# Side-chain lessons from a minibinder against a fungal FAD/NAD(P)-binding protein

The target was an FAD/NAD(P)-binding domain-containing protein from the fungal order Diaporthales, possibly a single domain of the full protein. Its binding site combined loops with parts of strands and helices, presenting exposed backbone, aromatic rings and charged side chains.

Target sequence: MSPDKVVDVLIIGGGPAGLTVASTIVRQLHTAIVFDTGVYRNARTEHMHGVPGFDHVDPEVFRTKAKGDILRRYETVEFKKAYIEEVKKLDNGNFQVTDGWLKVYEGRKVVLAAGVRDIMPQIEGYDYCWGRGIFHSLFLHGYEERGGESAGLFAFDGLTSTSSVSQVGNMALQLSKNLRIYTNGNDDTASEVQANAWRPDFQSRVTIEKRAIRSLRMTSYEASEVLVTLEDGTQFKESFIAHHPLIEMNGPYVEQLDLETGSQGEIKVNAPFNETSVYGVFAAGDAASQMRTVPNAIYSGSLAASGLISQLQAENVKAG

Starting minibinder, 64 residues: ERRLTEEEAKKLLEEYYTNVRIGYSEEYGKVYKAITKYGFRIIISEEARPKTEEGLREFIRRYQ

Computed backbone of the complex, before any changes:
Amino acid sequence: MSPDKVVDVLIIGGGPAGLTVASTIVRQLHTAIVFDTGVYRNARTEHMHGVPGFDHVDPEVFRTKAKGDILRRYETVEFKKAYIEEVKKLDNGNFQVTDGWLKVYEGRKVVLAAGVRDIMPQIEGYDYCWGRGIFHSLFLHGYEERGGESAGLFAFDGLTSTSSVSQVGNMALQLSKNLRIYTNGNDDTASEVQANAWRPDFQSRVTIEKRAIRSLRMTSYEASEVLVTLEDGTQFKESFIAHHPLIEMNGPYVEQLDLETGSQGEIKVNAPFNETSVYGVFAAGDAASQMRTVPNAIYSGSLAASGLISQLQAENVKAG
Amino acid sequence: ERRLTEEEAKKLLEEYYTNVRIGYSEEYGKVYKAITKYGFRIIISEEARPKTEEGLREFIRRYQ
């Protein structure tokens, strides 16, 4: 496949979502280039969980297998190791991307599957604790710290709605005897969480801490325990802490395509096929969902692939 | 088109990231491993990275 040729789909991102799109559209002979942007954000010592056949496996093993399966059997997909610096819509309705070598590629459709980056709150010590004792997903982390006296939940940034605080709090209470919910000086959030108090038997296990956090520190090299120091010097130890920082998209594509975004900064997509606010642009995986799991990336990639196939083939029939 | 060498790219990354080191991956070949300003562990493919100084600085600005 020649890079001078217009392909059916430009896929930005070589993770599970992008690989799923590629592996699906090849069954309908659609052409694509997958741009593996070559940037990976890893949690400390993270392994995959909840992926049948790949439990406790390095994500690189999954990606390597999936890519190999595509290349062994199919000829309509090309893989490039290239960061995409620019995406734009052309007057003819196609899209153009520019890589870090300043090479230009044209395609009829775009899939944004390059993932997200977390924005660290401005709290002393948070950076060091992130991924060591402060975790985004209690599906992946917290199990090893089970049975502790207290777990923390940071009810700020991306984790403030009553329903999300309850959901994550319940997961923490499944793993820990007690839960302390920190609102970091936000009295409105504290009041909202208090107003939706758990049942009496769980309420005795939950404490809402509204004082601002001054600093965070790991208490040891080997455990996930975090020392939380409040503005007044009061200190608490948490076996682990759950938190969802605010996010940014990997790459400049939201701004470049003027895409609508959701409340957490994710790309807003429309059911059923994960199309964005821009016709012919789809998003999948972490870029389009707060559920940051490999199975969800695969599922959303399959939805995007179905929409791409439908649009491409309908347009082919009408061309003329 | 003025392209950064591997040594020049590593030096530029060191201006913004900590613990910058070279590693190798069967999947990606030569990579840079580093810790961003915000403490994220980042891995950057030498092949995939922006090749110009302006491009790499813009990349770094976005990947904190």

The binder's third strand initially paired with the target loop from Gly38 to Tyr40. The binder loop that followed lay against target Tyr83 and Trp101, while the second helix reached target Pro252 and Glu255.

All structures and binding effects here were computed, and confirming them would take experiments. Each variant was made from, and compared with, the best design up to that point, called the baseline.

## 1. I44R

Predicted binding by the I44R variant trailed far behind that of the baseline. Binder Ile44, in the third strand, had only grazed target Gly38, and the arginine variant could not be placed reliably on the target. So slight a contact did not explain the loss, though isoleucine may have supported the binder's own fold.

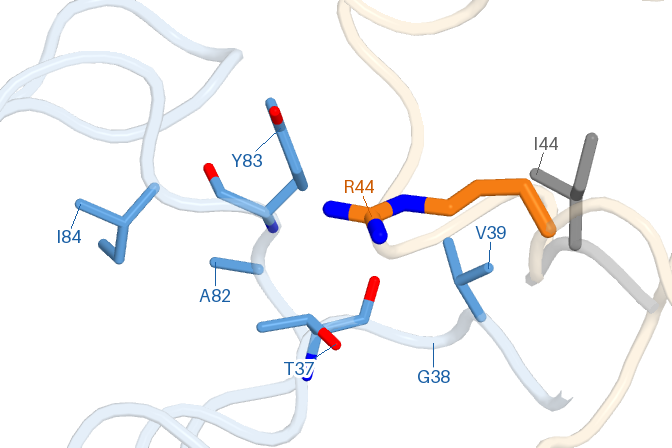
I44R overlaid on the baseline pose near target Gly38, Val39 and Tyr83, with the old side chain gray, the new one orange and target residues blue. Dashes in these pictures mark polar contacts in a single prediction; a bond that most other predictions lack is treated as absent in the text.

## 2. F59Y

Our model estimated that F59Y diminished binding. Binder Phe59, in the second helix, rested against target Val39 and Tyr83. Tyrosine kept those contacts and added hydrogen bonds to the backbone of target Thr37 and Gly38. These perhaps failed to repay the cost of stripping water from its hydroxyl group.

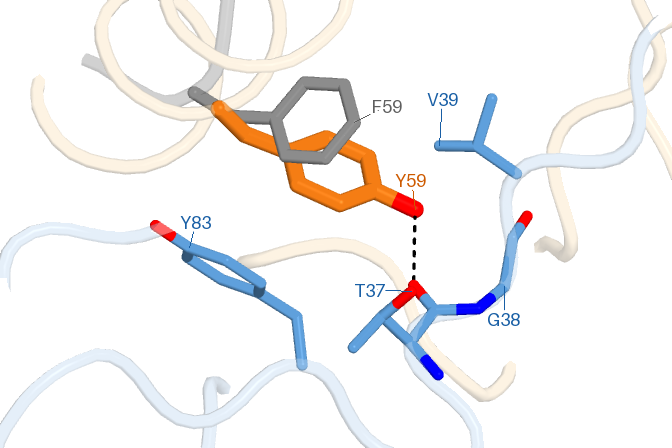
F59Y beside target Thr37, Gly38, Val39 and Tyr83.

## 3. I43T

As a result of I43T, predicted affinity increased. This third-strand position kept its backbone hydrogen bond with target Tyr40, and threonine also nestled against that residue. Threonine shares isoleucine's strand-friendly branching but is smaller and more polar, which may have suited the spot. I43T joined the baseline.

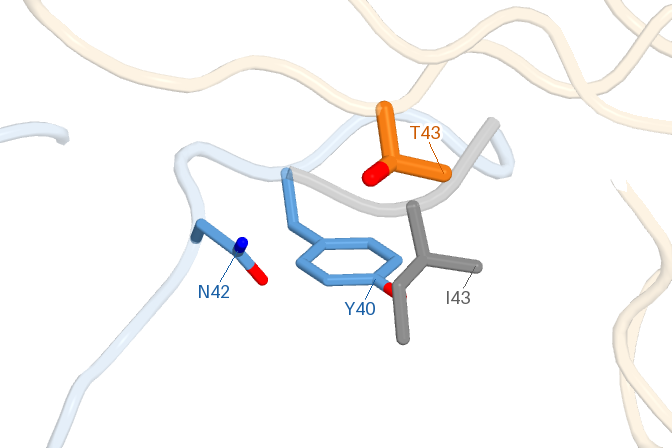
I43T with target Tyr40 and Asn42.

## 4. F40E/R41P

The F40E/R41P variant showed better modelled binding. In the binder's third strand, Phe40 had leaned on target Arg41 and Met120, whereas glutamate formed a salt bridge with that arginine. Next door, binder Arg41 had shared a backbone hydrogen bond with target Asn42. Proline gave this up and touched target Ala43 and Arg44 instead.

Making this stretch more negative plausibly suited the target's arginines, although neither mutation was tested alone. Both were carried forward.

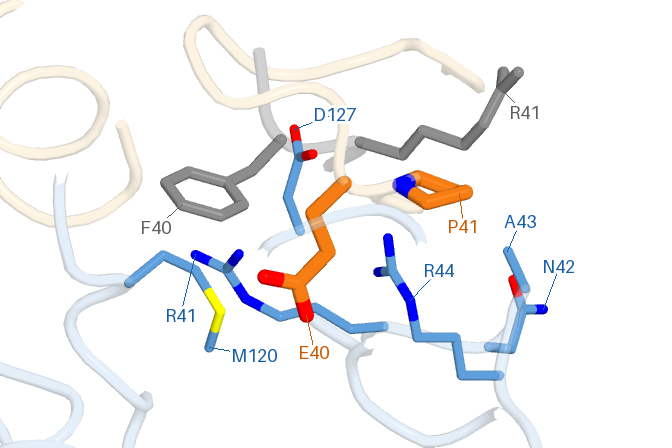
F40E/R41P with target Arg41, Asn42, Ala43, Arg44 and Met120.

## 5. E47P

Computed affinity for the target after E47P was sharply reduced. Glu47, in the binder loop after the third strand, had lain against target Lys81. Proline lost that contact, though its backbone hydrogen-bonded to target Trp101. Removing a negative charge near the lysine, or stiffening the loop, could account for the drop.

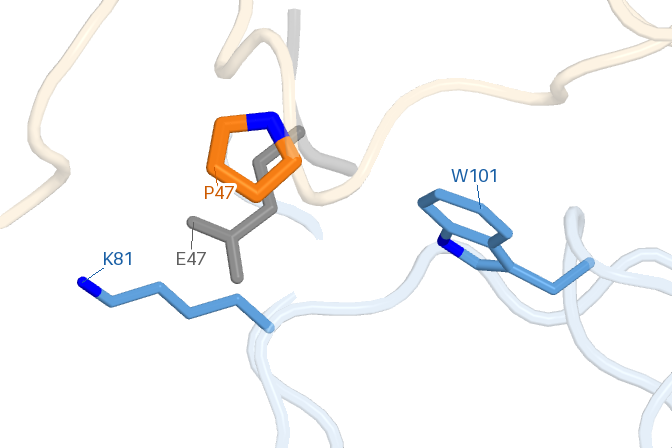
E47P with target Lys81 and Trp101.

## 6. E27D/S45A

Binding by the E27D/S45A variant was predicted to fall short of the baseline's. In a binder loop, Asp27 preserved glutamate's salt bridge to target Arg63 and its backbone hydrogen bond to Lys81, but no longer pressed against target Glu60. In the third strand, binder Ala45 paired with target Gly38 just as serine had. These modest differences gave no clear explanation, and either mutation could have been responsible.

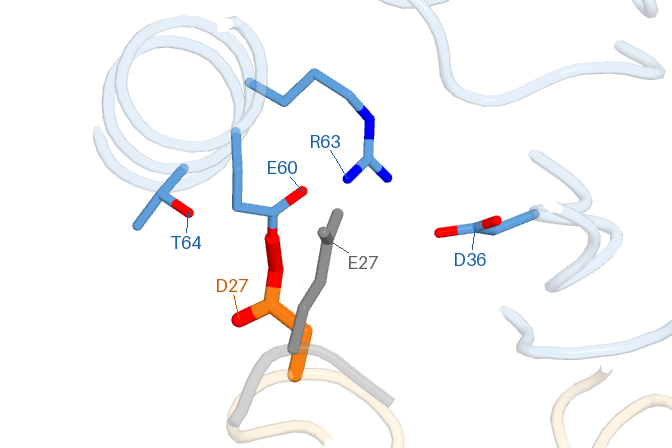
E27D among target Asp36, Glu60, Arg63 and Thr64.

## 7. K51M

Our model estimated that K51M greatly diminished binding. Lys51, a binder loop residue, had shared a backbone hydrogen bond with target Gly100 and lain along Gly100 and Trp101. With methionine, which is similarly long but uncharged, no trustworthy bound arrangement emerged.

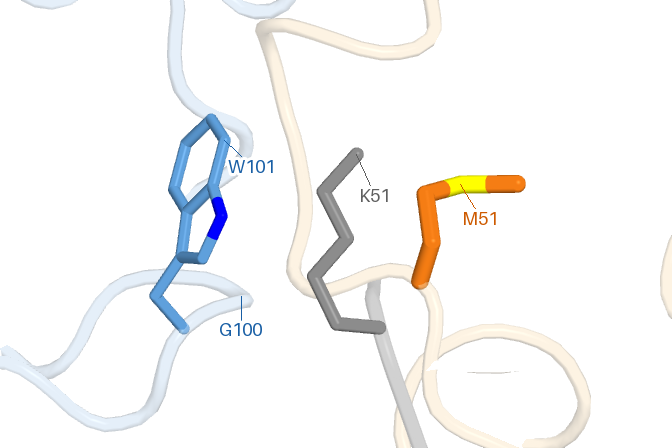
K51M superimposed on the baseline pose beside target Gly100 and Trp101.

## 8. K51E

With K51E, expected affinity decreased steeply. Glutamate retained the backbone bond to target Gly100 and the contact with Trp101, but lost lysine's snug fit against Gly100. Elsewhere, target Lys81 gained a salt bridge with binder Glu47 and lost its hydrogen bond to binder Glu27. Aromatic ring faces attract cations, so a negative charge may have been a poor neighbor for the tryptophan.

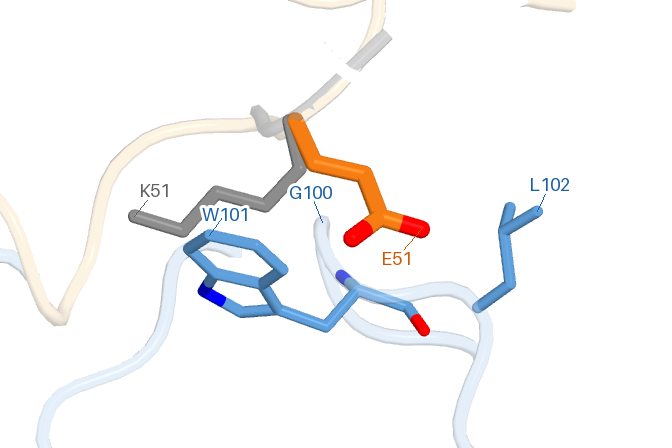
K51E with target Gly100, Trp101 and Leu102.

## 9. K51V

The K51V variant showed far poorer predicted binding, and its placement was too uncertain to assign contacts. Short, branched valine offered neither lysine's reach along target Trp101 nor its charge. Together with methionine and glutamate, it suggested that this position favored a long, positively charged side chain.

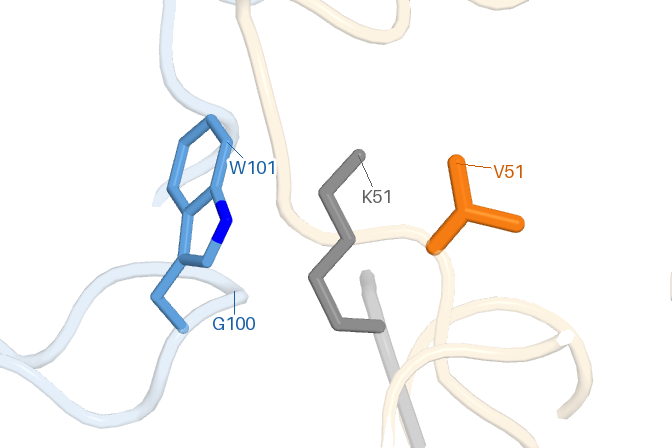
K51V laid over the baseline pose near target Gly100 and Trp101.

## 10. I44V/R62K

After I44V/R62K, modelled affinity for the target was reduced. Binder Val44 skimmed target Gly38, as isoleucine had. In the second helix, binder Arg62 had formed salt bridges with target Glu248 and Glu255, hydrogen-bonded to the Gly251 backbone and rested on Gly251 and Pro252. Lysine kept only the Glu248 bridge.

Arginine's broad guanidinium group can engage several partners at once, making its loss the likelier cause, but a contribution from I44V could not be excluded.

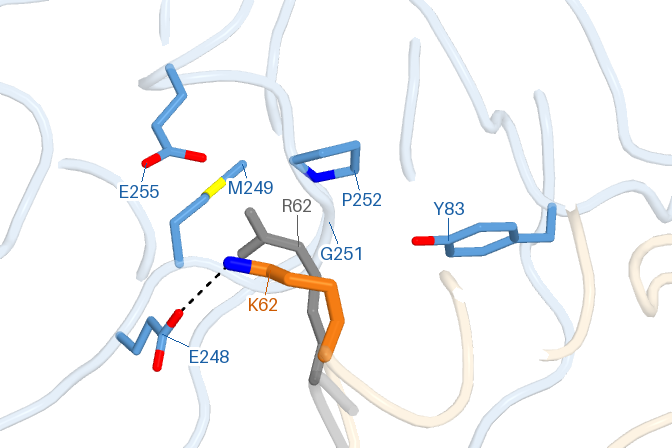
R62K with target Glu248, Gly251, Pro252 and Glu255.

## 11. Y38R/P41D

Computed binding by the Y38R/P41D variant resembled that of the baseline. At binder loop position 38, arginine traded tyrosine's contact with target Gln122 for one with Asp127. Binder Asp41 restored the backbone hydrogen bond to target Asn42 and touched Asn42 and Ala43, but lost proline's contact with Arg44. The mutations may have been neutral or may have offset each other, and neither was kept.

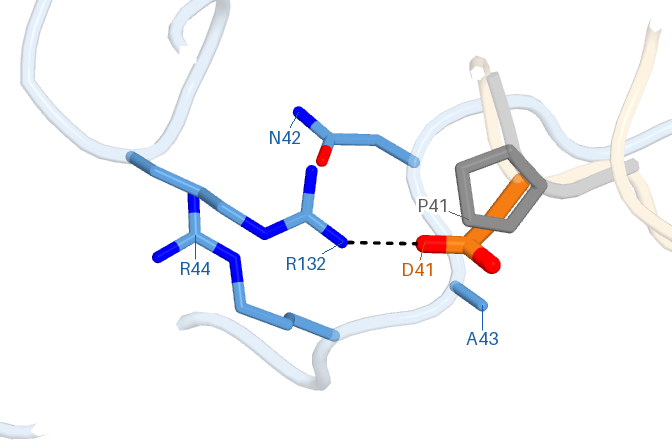
P41D with target Asn42, Ala43, Arg44 and Arg132.

## 12. F59R

By our model's estimate, F59R severely weakened binding, and no dependable complex was obtained. Binder Phe59 had covered target Val39 and Tyr83, a largely nonpolar patch that was probably ill suited to a buried charge. That reading also fit the milder loss with tyrosine.

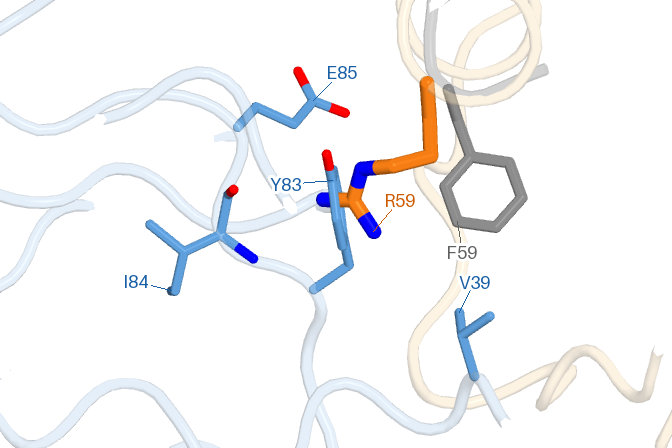
F59R overlaid on the baseline pose near target Val39, Tyr83, Ile84 and Glu85.

## 13. T43Y/F59L

As a result of T43Y/F59L, predicted affinity decreased greatly, and the binder's position became uncertain. Tyrosine may have been too bulky where binder Thr43 met target Tyr40, or leucine may have covered target Val39 and Tyr83 less well than phenylalanine. The two effects could not be separated.

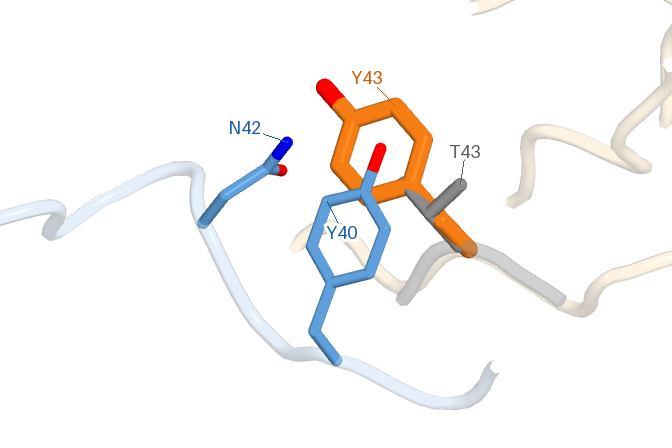
T43Y superimposed on the baseline pose beside target Tyr40 and Asn42.

## 14. R3F

The R3F variant showed better predicted binding. In the binder's N-terminal loop, Arg3 had touched only target Trp101, while phenylalanine reached both Trp101 and Leu102. A nonpolar ring likely matched this hydrophobic pair better than a charged side chain. R3F was kept.

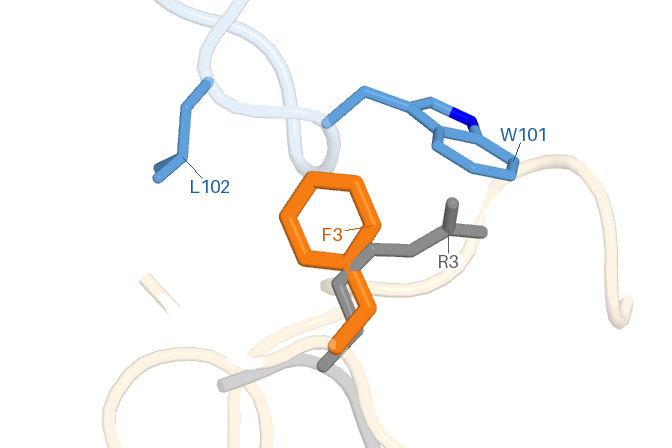
R3F with target Trp101 and Leu102.

## What this target wants from a binder

The best design overall carried R3F/F40E/R41P/I43T. It was predicted to bind far better than the starting design, with a confidently modelled interface.

Final sequence: ERFLTEEEAKKLLEEYYTNVRIGYSEEYGKVYKAITKYGEPITISEEARPKTEEGLREFIRRYQ

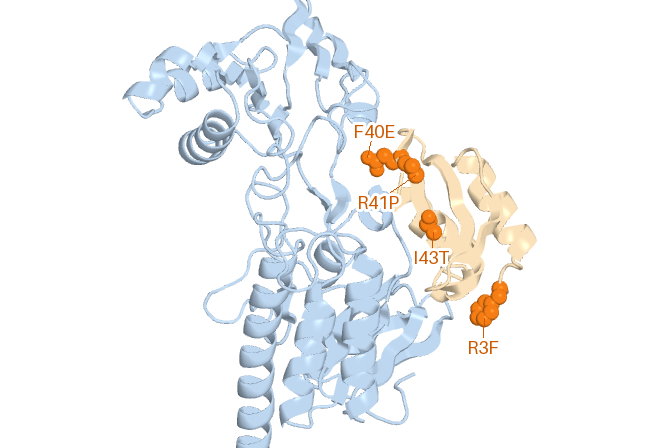
The final complex, with the target pale blue, the binder pale orange and side chains that differ from the start as orange spheres.

The predictions favored an interface built on backbone pairing, joining binder Thr43, Ser45, Ala48 and Lys51 to target Tyr40, Gly38, Tyr83 and Gly100, respectively. Around it, they favored phenylalanine on the hydrophobic patches: binder Phe59 on target Val39 and Tyr83, and binder Phe3 on target Trp101 and Leu102. Small, polar threonine suited binder position 43, glutamate suited 47, and lysine outperformed every replacement tried at 51.

Paired mutations gave more tentative support to binder Glu40 and Pro41 near the target's arginines, and to binder Arg62 between target Glu248 and Glu255. The predictions argued against adding polarity at binder position 59, placing arginine at 44 or proline at 47, and giving up the positive charge at 51.